Q: What is the target, and how does the starting design sit on it?

A: The target is a feruloyl esterase, or possibly one domain of it, and the binder is a nanobody, numbered sequentially along its chain. Every structure and binding outcome here is predicted, not measured.

Target: MSDADLPECGVARFLLLFDGPWATLIVRELLHGPRRFGELRASLPGISAHTLTSRLRMFESRGIVTRRAYPEVPPRVVYELTDLGKGLRPVLDAMNEWGASAPASAFASPHPGASPGR

Starting binder: QVQLVETGGGLVQAGGSLRLSCAASGRTISTYTMAWFRQAPGTEREFVALIDEDGIIAYADSVKGRFVISRDNDKNMAYLQMNSLKSEDTAIYYCGANDYPVDFGDINANDIEYWGQGTQVTVSS

Computed backbone of the complex, before any changes:
Amino acid sequence: MSDADLPECGVARFLLLFDGPWATLIVRELLHGPRRFGELRASLPGISAHTLTSRLRMFESRGIVTRRAYPEVPPRVVYELTDLGKGLRPVLDAMNEWGASAPASAFASPHPGASPGR
Amino acid sequence: QVQLVETGGGLVQAGGSLRLSCAASGRTISTYTMAWFRQAPGTEREFVALIDEDGIIAYADSVKGRFVISRDNDKNMAYLQMNSLKSEDTAIYYCGANDYPVDFGDINANDIEYWGQGTQVTVSS
């Protein structure tokens, strides 16, 4: 998508980069500091290796995350947020504050065990 | 799905050299981590060498300085140059591949998605 095709709404622009549950949760983990791939996967139970890889590659291509290699033996490779990526901290703080203050009833299934009908 | 086929194994005298090749098909390997493992009779597959999509390399301590892993993404190939071969290098050598990263300090056969059929390397004294 070129600059001329970007939505005018900032929330809509945000959603071009951050869809589904994993994108923001990956950033949340990286806001704590650089992480190896296995550390990220372990901190996000249920994420597949392919989903994590796809998100990290997208974040790299968009300048949100950088992959760094350190020449230790064996090599140590980490992912970390760029300055652009670190700018997401207030967004994640707001998401966390809202989520923590929402009543538990907001998360209840509206029709537990209900069939959709015949 | 990627299929992997190893070639280049054989019988060689101690001190000699062999070059193993791993031909990939079905998908391009440019974003894949490529690895070599080996298995002697009665043992588990053990890590030998690994090269990631950015060309970052790790070796098992037992092969450092003697083996060289490389890749040619244009030919969809990975290679293992084995020099100064010893009798303890006798094993079936397997090419492995992942389309996701590995932690270089925690390389495990259980983390490998795709395996070739293996090629026998026998080092005689």

The binder's CDR1 and CDR2, together with D99 in CDR3, face the target's R57 and R67. CDR3 also lies against target helices around F37 and T53 and, with CDR2, covers a nonpolar patch at target P75 and V77. Each variant is compared with its parent, the best design so far.

Q: Binder A58 grazes target P75, and G105 grazes P74. Binder D103 packs against and forms a salt bridge with target R36, and hydrogen-bonds to the backbone of F37 and G38. Do A58F, D103M and G105A reduce affinity?

A: Yes, predicted affinity falls sharply, and no reliable pose emerges. Methionine cannot replace aspartate's polar bonds, though any of these mutations could be responsible.

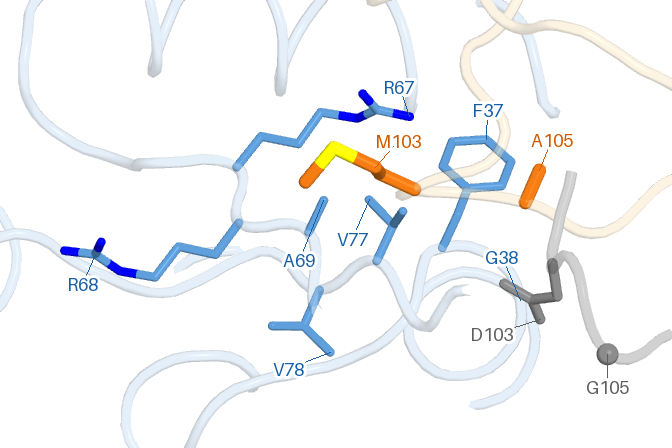
D103M and G105A overlaid on the parent's pose near target F37, G38 and V77, with old side chains gray, new ones orange and target residues blue. Only one of the repeated predictions is pictured each time, with dashes for its possible hydrogen bonds; only those that persist from model to model count as bonds in the text.

Q: Does A58I alone, at that light contact with target P75, improve affinity?

A: No, predicted affinity drops steeply, leaving the pose uncertain. A branched side chain may crowd this spot or disturb the binder's own packing.

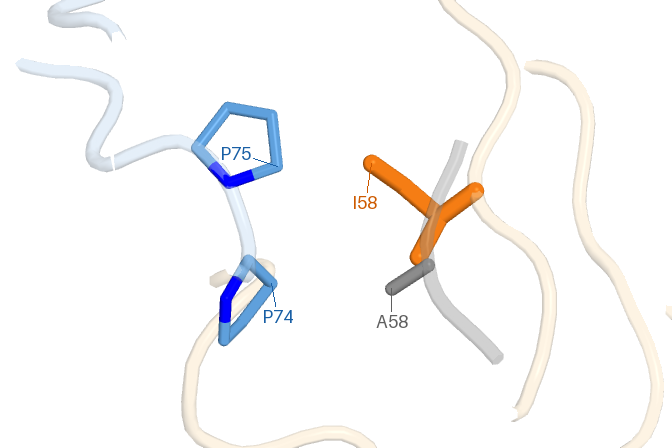
A58I beside target P74 and P75.

Q: D103E lengthens the acid that meets target R36, F37 and G38. Does it disrupt association?

A: Yes, modelled association is badly disrupted, with no dependable pose. The charge is unchanged, so the extra carbon probably misplaces the carboxylate.

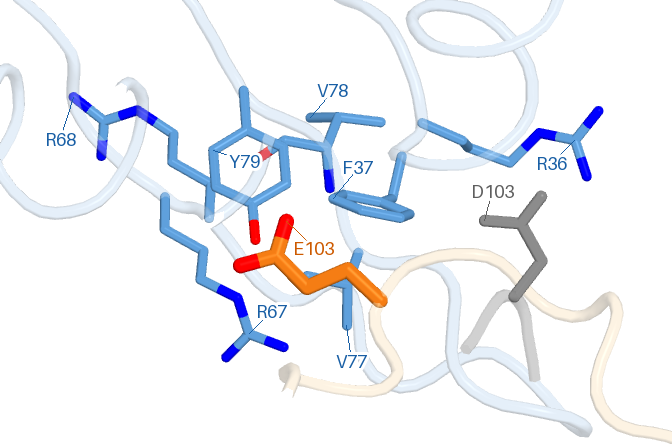
D103E overlaid on the parent's pose near target R36, F37 and Y79.

Q: Binder Y100 rests on target F37, A49 and T53, F104 on P75 and V77, and G105 lightly on P74. Do Y100P, F104L and G105D make a weaker binder?

A: Yes, a far weaker one is predicted, with no settled placement. Adding proline and removing glycine could both reshape CDR3, but their effects are not separated.

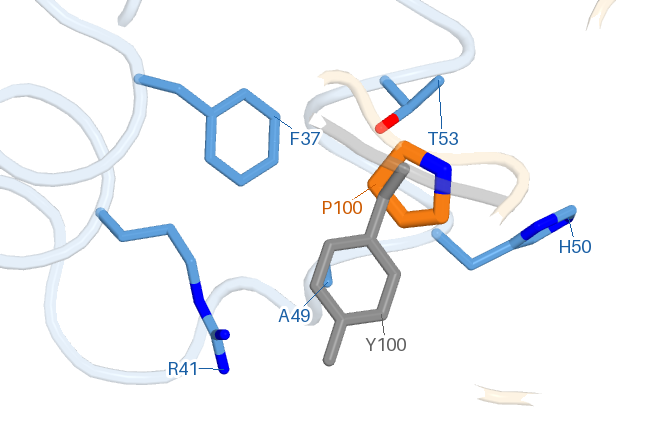
Y100P with target F37, A49 and T53.

Q: Binder E53 pairs with target R57, I57 brushes P75, and F104 covers P75 and V77. Do E53D, I57W and F104E reduce affinity?

A: Yes, computed affinity is greatly reduced and the pose is unresolved. Putting a charge on the nonpolar patch is one plausible cause.

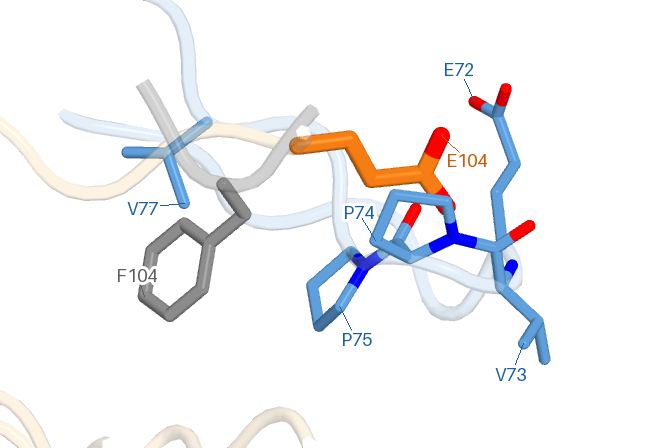
F104E overlaid on the parent's pose near target P74, P75 and V77.

Q: Binder T31 lies against target R57 with a backbone hydrogen bond, D52 forms a salt bridge with R67, and I56 packs on A69, P75 and V77. Do T31D, D52A and I56S improve affinity?

A: No, predicted affinity drops a long way, without a trustworthy pose. Giving up both a salt bridge and nonpolar bulk may be too costly.

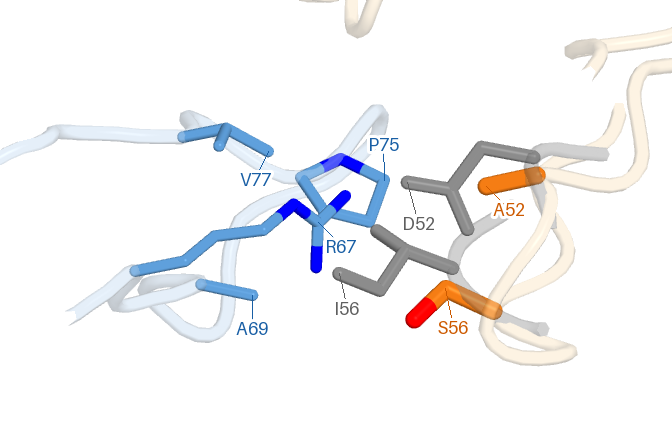
I56S and D52A with target R67, A69, P75 and V77.

Q: Do E53K, Y100F and F104L disrupt association? The old residues meet target R57, the F37, A49 and T53 surface, and the P75 and V77 patch, respectively.

A: Yes, modelled association is plainly worse, although a pose survives. Binder K53 sits near the like charge of target R67. Binder F100 keeps tyrosine's contacts and adds H50, L104 touches P74 and P75 but not V77, and I56 loses A69. Repulsion and altered packing could both contribute.

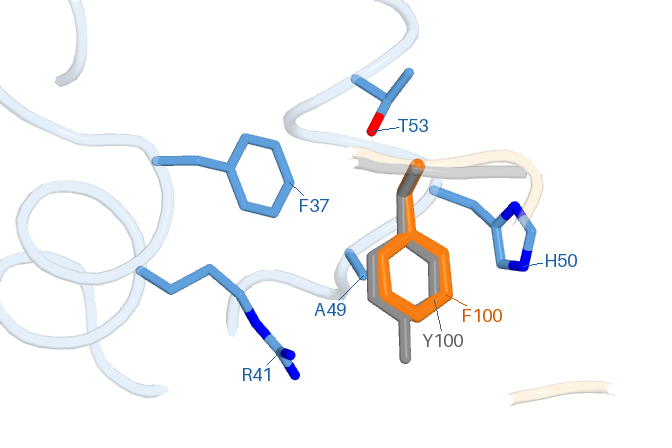
Y100F with target F37, A49, H50 and T53.

Q: Binder D52 and D99 form salt bridges with target R67 and R57, while G105 skims P74. Do D52G, D99N and G105S make a weaker binder?

A: Yes, it is predicted to be much weaker, with no clear docking position. Removing the acids together may be costly, as may losing glycine's flexibility.

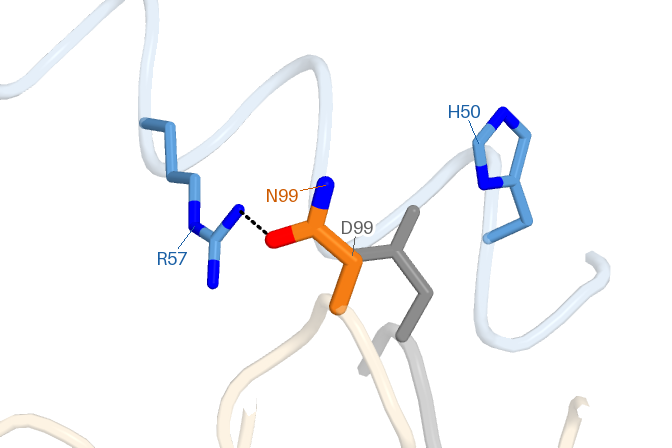
D99N with target H50 and R57.

Q: Do D52N, Y100N and F104Y reduce affinity? They alter the binder's bridge to target R67, its ring on F37, A49 and T53, and its ring on P75 and V77.

A: Yes, expected affinity falls heavily, and the pose is uncertain. The lost charge or a hydroxyl on the nonpolar patch might matter, but no mutation is isolated.

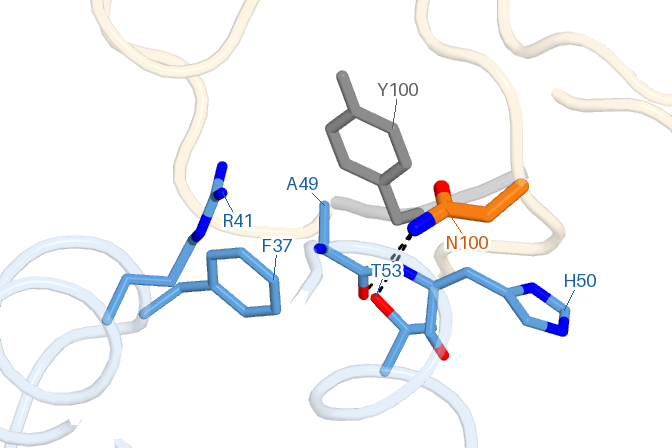
Y100N with target F37, A49 and T53.

Q: Binder T31 contacts target R57, I57 just reaches P75, and F104 lies on P75 and V77. Do T31F, I57T and F104S improve affinity?

A: No, predicted affinity drops markedly, with no credible pose. Serine would leave much of the patch uncovered, though the other mutations may share the blame.

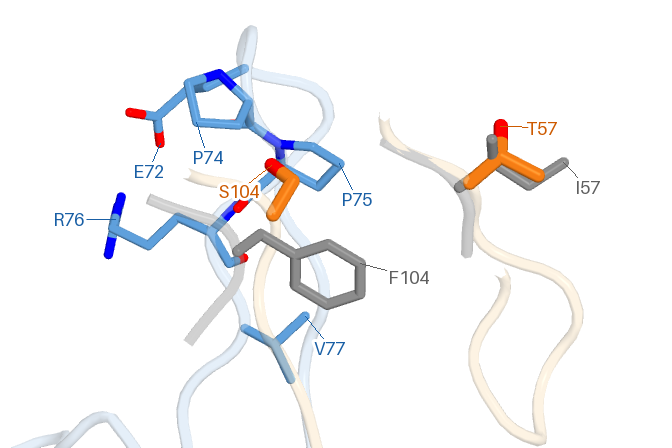
F104S and I57T overlaid on the parent's pose near target P74, P75 and V77.

Q: D103S puts a small polar group where aspartate binds target R36 and the F37 and G38 backbone. Does it disrupt association?

A: Yes, severely in the prediction, and no firm pose remains. Given that glutamate also fares poorly, this site seems to need both aspartate's charge and its length.

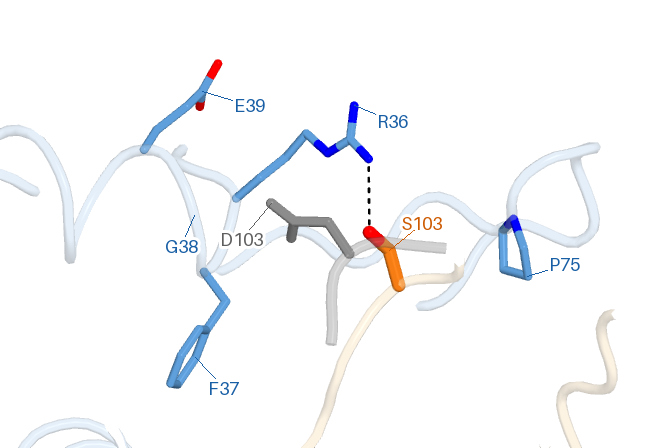
D103S with target R36, F37 and G38.

Q: Binder D54 pairs with target R67, D103 holds R36 and the adjoining backbone, and E113 hydrogen-bonds to H50. Do D54V, D103N and E113Y make a weaker binder?

A: Yes, far weaker by prediction, with no reliable placement. That fits a need for charge at binder position 103, but the other acids vanish too.

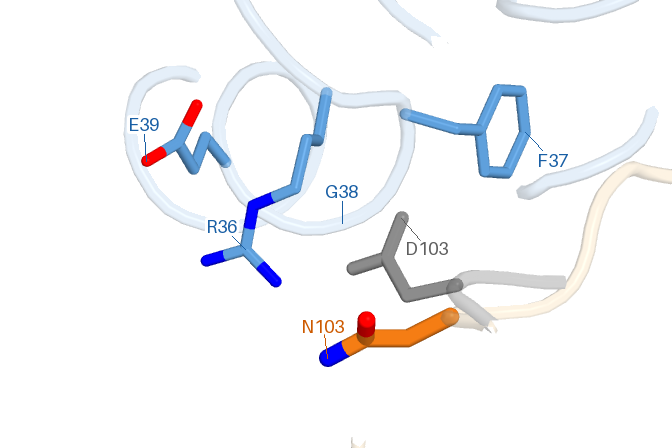
D103N overlaid on the parent's pose near target R36, F37 and G38.

Q: Binder I57 makes only glancing contact with target P75. Does I57M reduce affinity?

A: No, predicted affinity stays about the same. Methionine touches P75 just as lightly, suggesting a peripheral position. The starting design remains the parent.

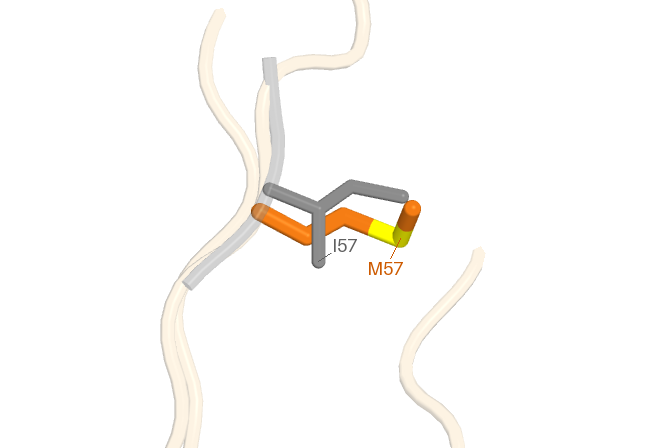
I57M, with no target residue close enough to be drawn.

Q: E53W replaces a binder glutamate that forms a salt bridge with target R57. Does it improve affinity?

A: Yes, predicted affinity improves, and this variant becomes the parent. The bridge is gone, but tryptophan packs against target R67. An aromatic face suits arginine's flat, charged group and long carbon chain, which probably outweighs the lost ion pair.

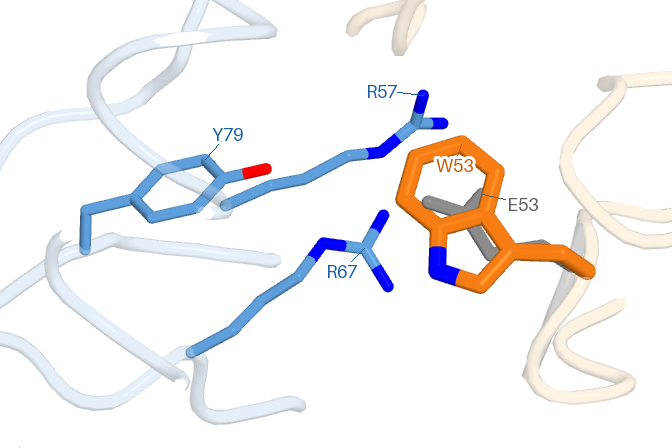
E53W with target R57, R67 and Y79.

Q: On this parent, does Y100N disrupt association? The tyrosine sits on target F37, A49 and T53.

A: No, modelled association is essentially unaffected, and the mutation is not kept. Asparagine still touches F37 and A49 and hydrogen-bonds to T53, perhaps compensating for the ring. Binder D99 gains a backbone hydrogen bond to target R57, while D54 comes near the like charge of target E60.

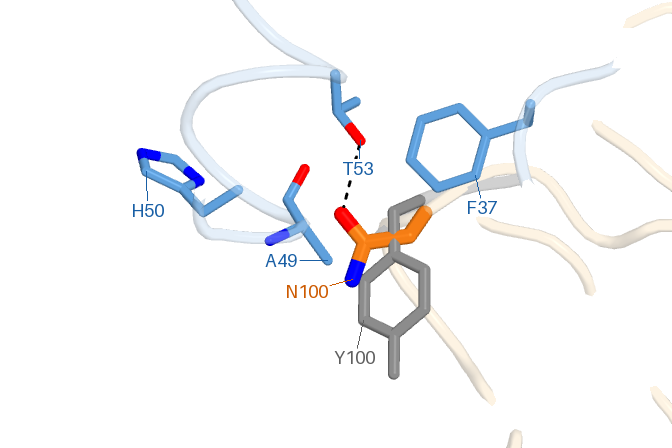
Y100N with target F37, A49, H50 and T53.

Q: Do Y100N, G105I and D111S make a weaker binder? Binder Y100 has those same contacts, G105 brushes target P74, and D111 has no lasting target contact.

A: Yes, a much weaker one is predicted, with the pose unresolved. Y100N alone is tolerated, which points to G105I, D111S or the combination, perhaps through a change in CDR3's shape.

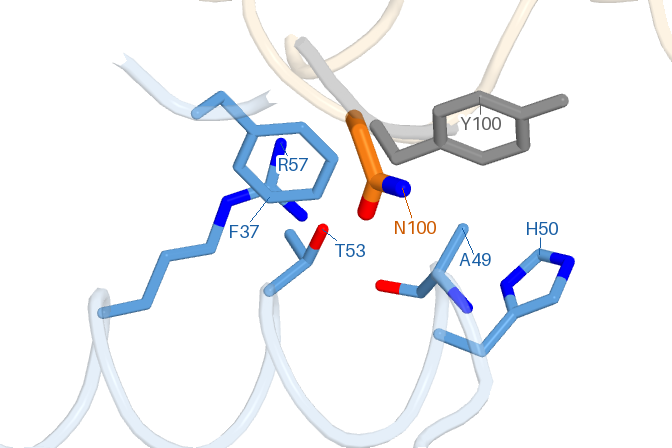
Y100N overlaid on the parent's pose near target F37, A49 and T53.

Q: Binder T33 has no lasting target contact, D99 forms a salt bridge with target R57, and Y100 rests on F37, A49 and T53. Do T33I, D99H and Y100N reduce affinity?

A: No, they raise predicted affinity, and all are carried forward. Binder H99 packs against target R57 and hydrogen-bonds to it through side chain and backbone, and W53 now packs on R57 too. Binder N100 touches A49 and hydrogen-bonds to T53, while I33 stays out of steady contact. Closer packing around R57 is a plausible reason, but neither D99H nor T33I is tested alone.

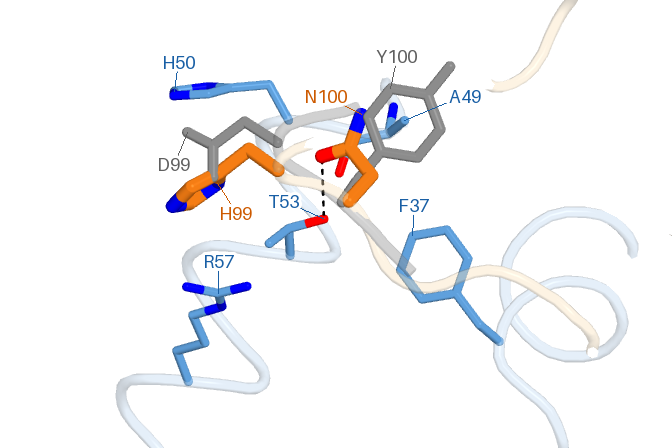
Y100N and D99H with target A49, T53 and R57.

Q: Which design is best overall?

A: The one carrying T33I, E53W, D99H and Y100N. It is predicted to bind far better than the start, with a confidently modelled interface.

Final binder: QVQLVETGGGLVQAGGSLRLSCAASGRTISTYIMAWFRQAPGTEREFVALIDWDGIIAYADSVKGRFVISRDNDKNMAYLQMNSLKSEDTAIYYCGANHNPVDFGDINANDIEYWGQGTQVTVSS

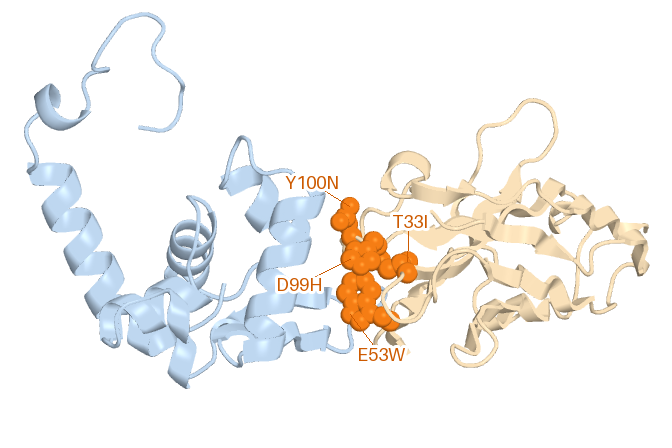
The final complex, with the target pale blue, the binder pale orange and the side chains that differ from the start as orange spheres.

Q: What does this target want from a binder?

A: The predictions favor aspartate at binder position 103, against target R36 and the F37 and G38 backbone. Around target R57 and R67 they favor a mix of rings and acids: W53 on both arginines, H99 and the T31 backbone on R57, and D52 and D54 paired with R67. The best design also keeps nonpolar I56 and F104 on target P75 and V77, and P101 on F37 and T53. Binder position 100 accepts tyrosine or, alongside W53, asparagine, and position 57 tolerates methionine.

The predictions argue most directly against replacing binder D103 or putting isoleucine at 58. Lysine at 53, polar residues at 56 or 104, and replacing D52, D54 or G105 also look unfavorable, though that evidence comes only from combined mutations.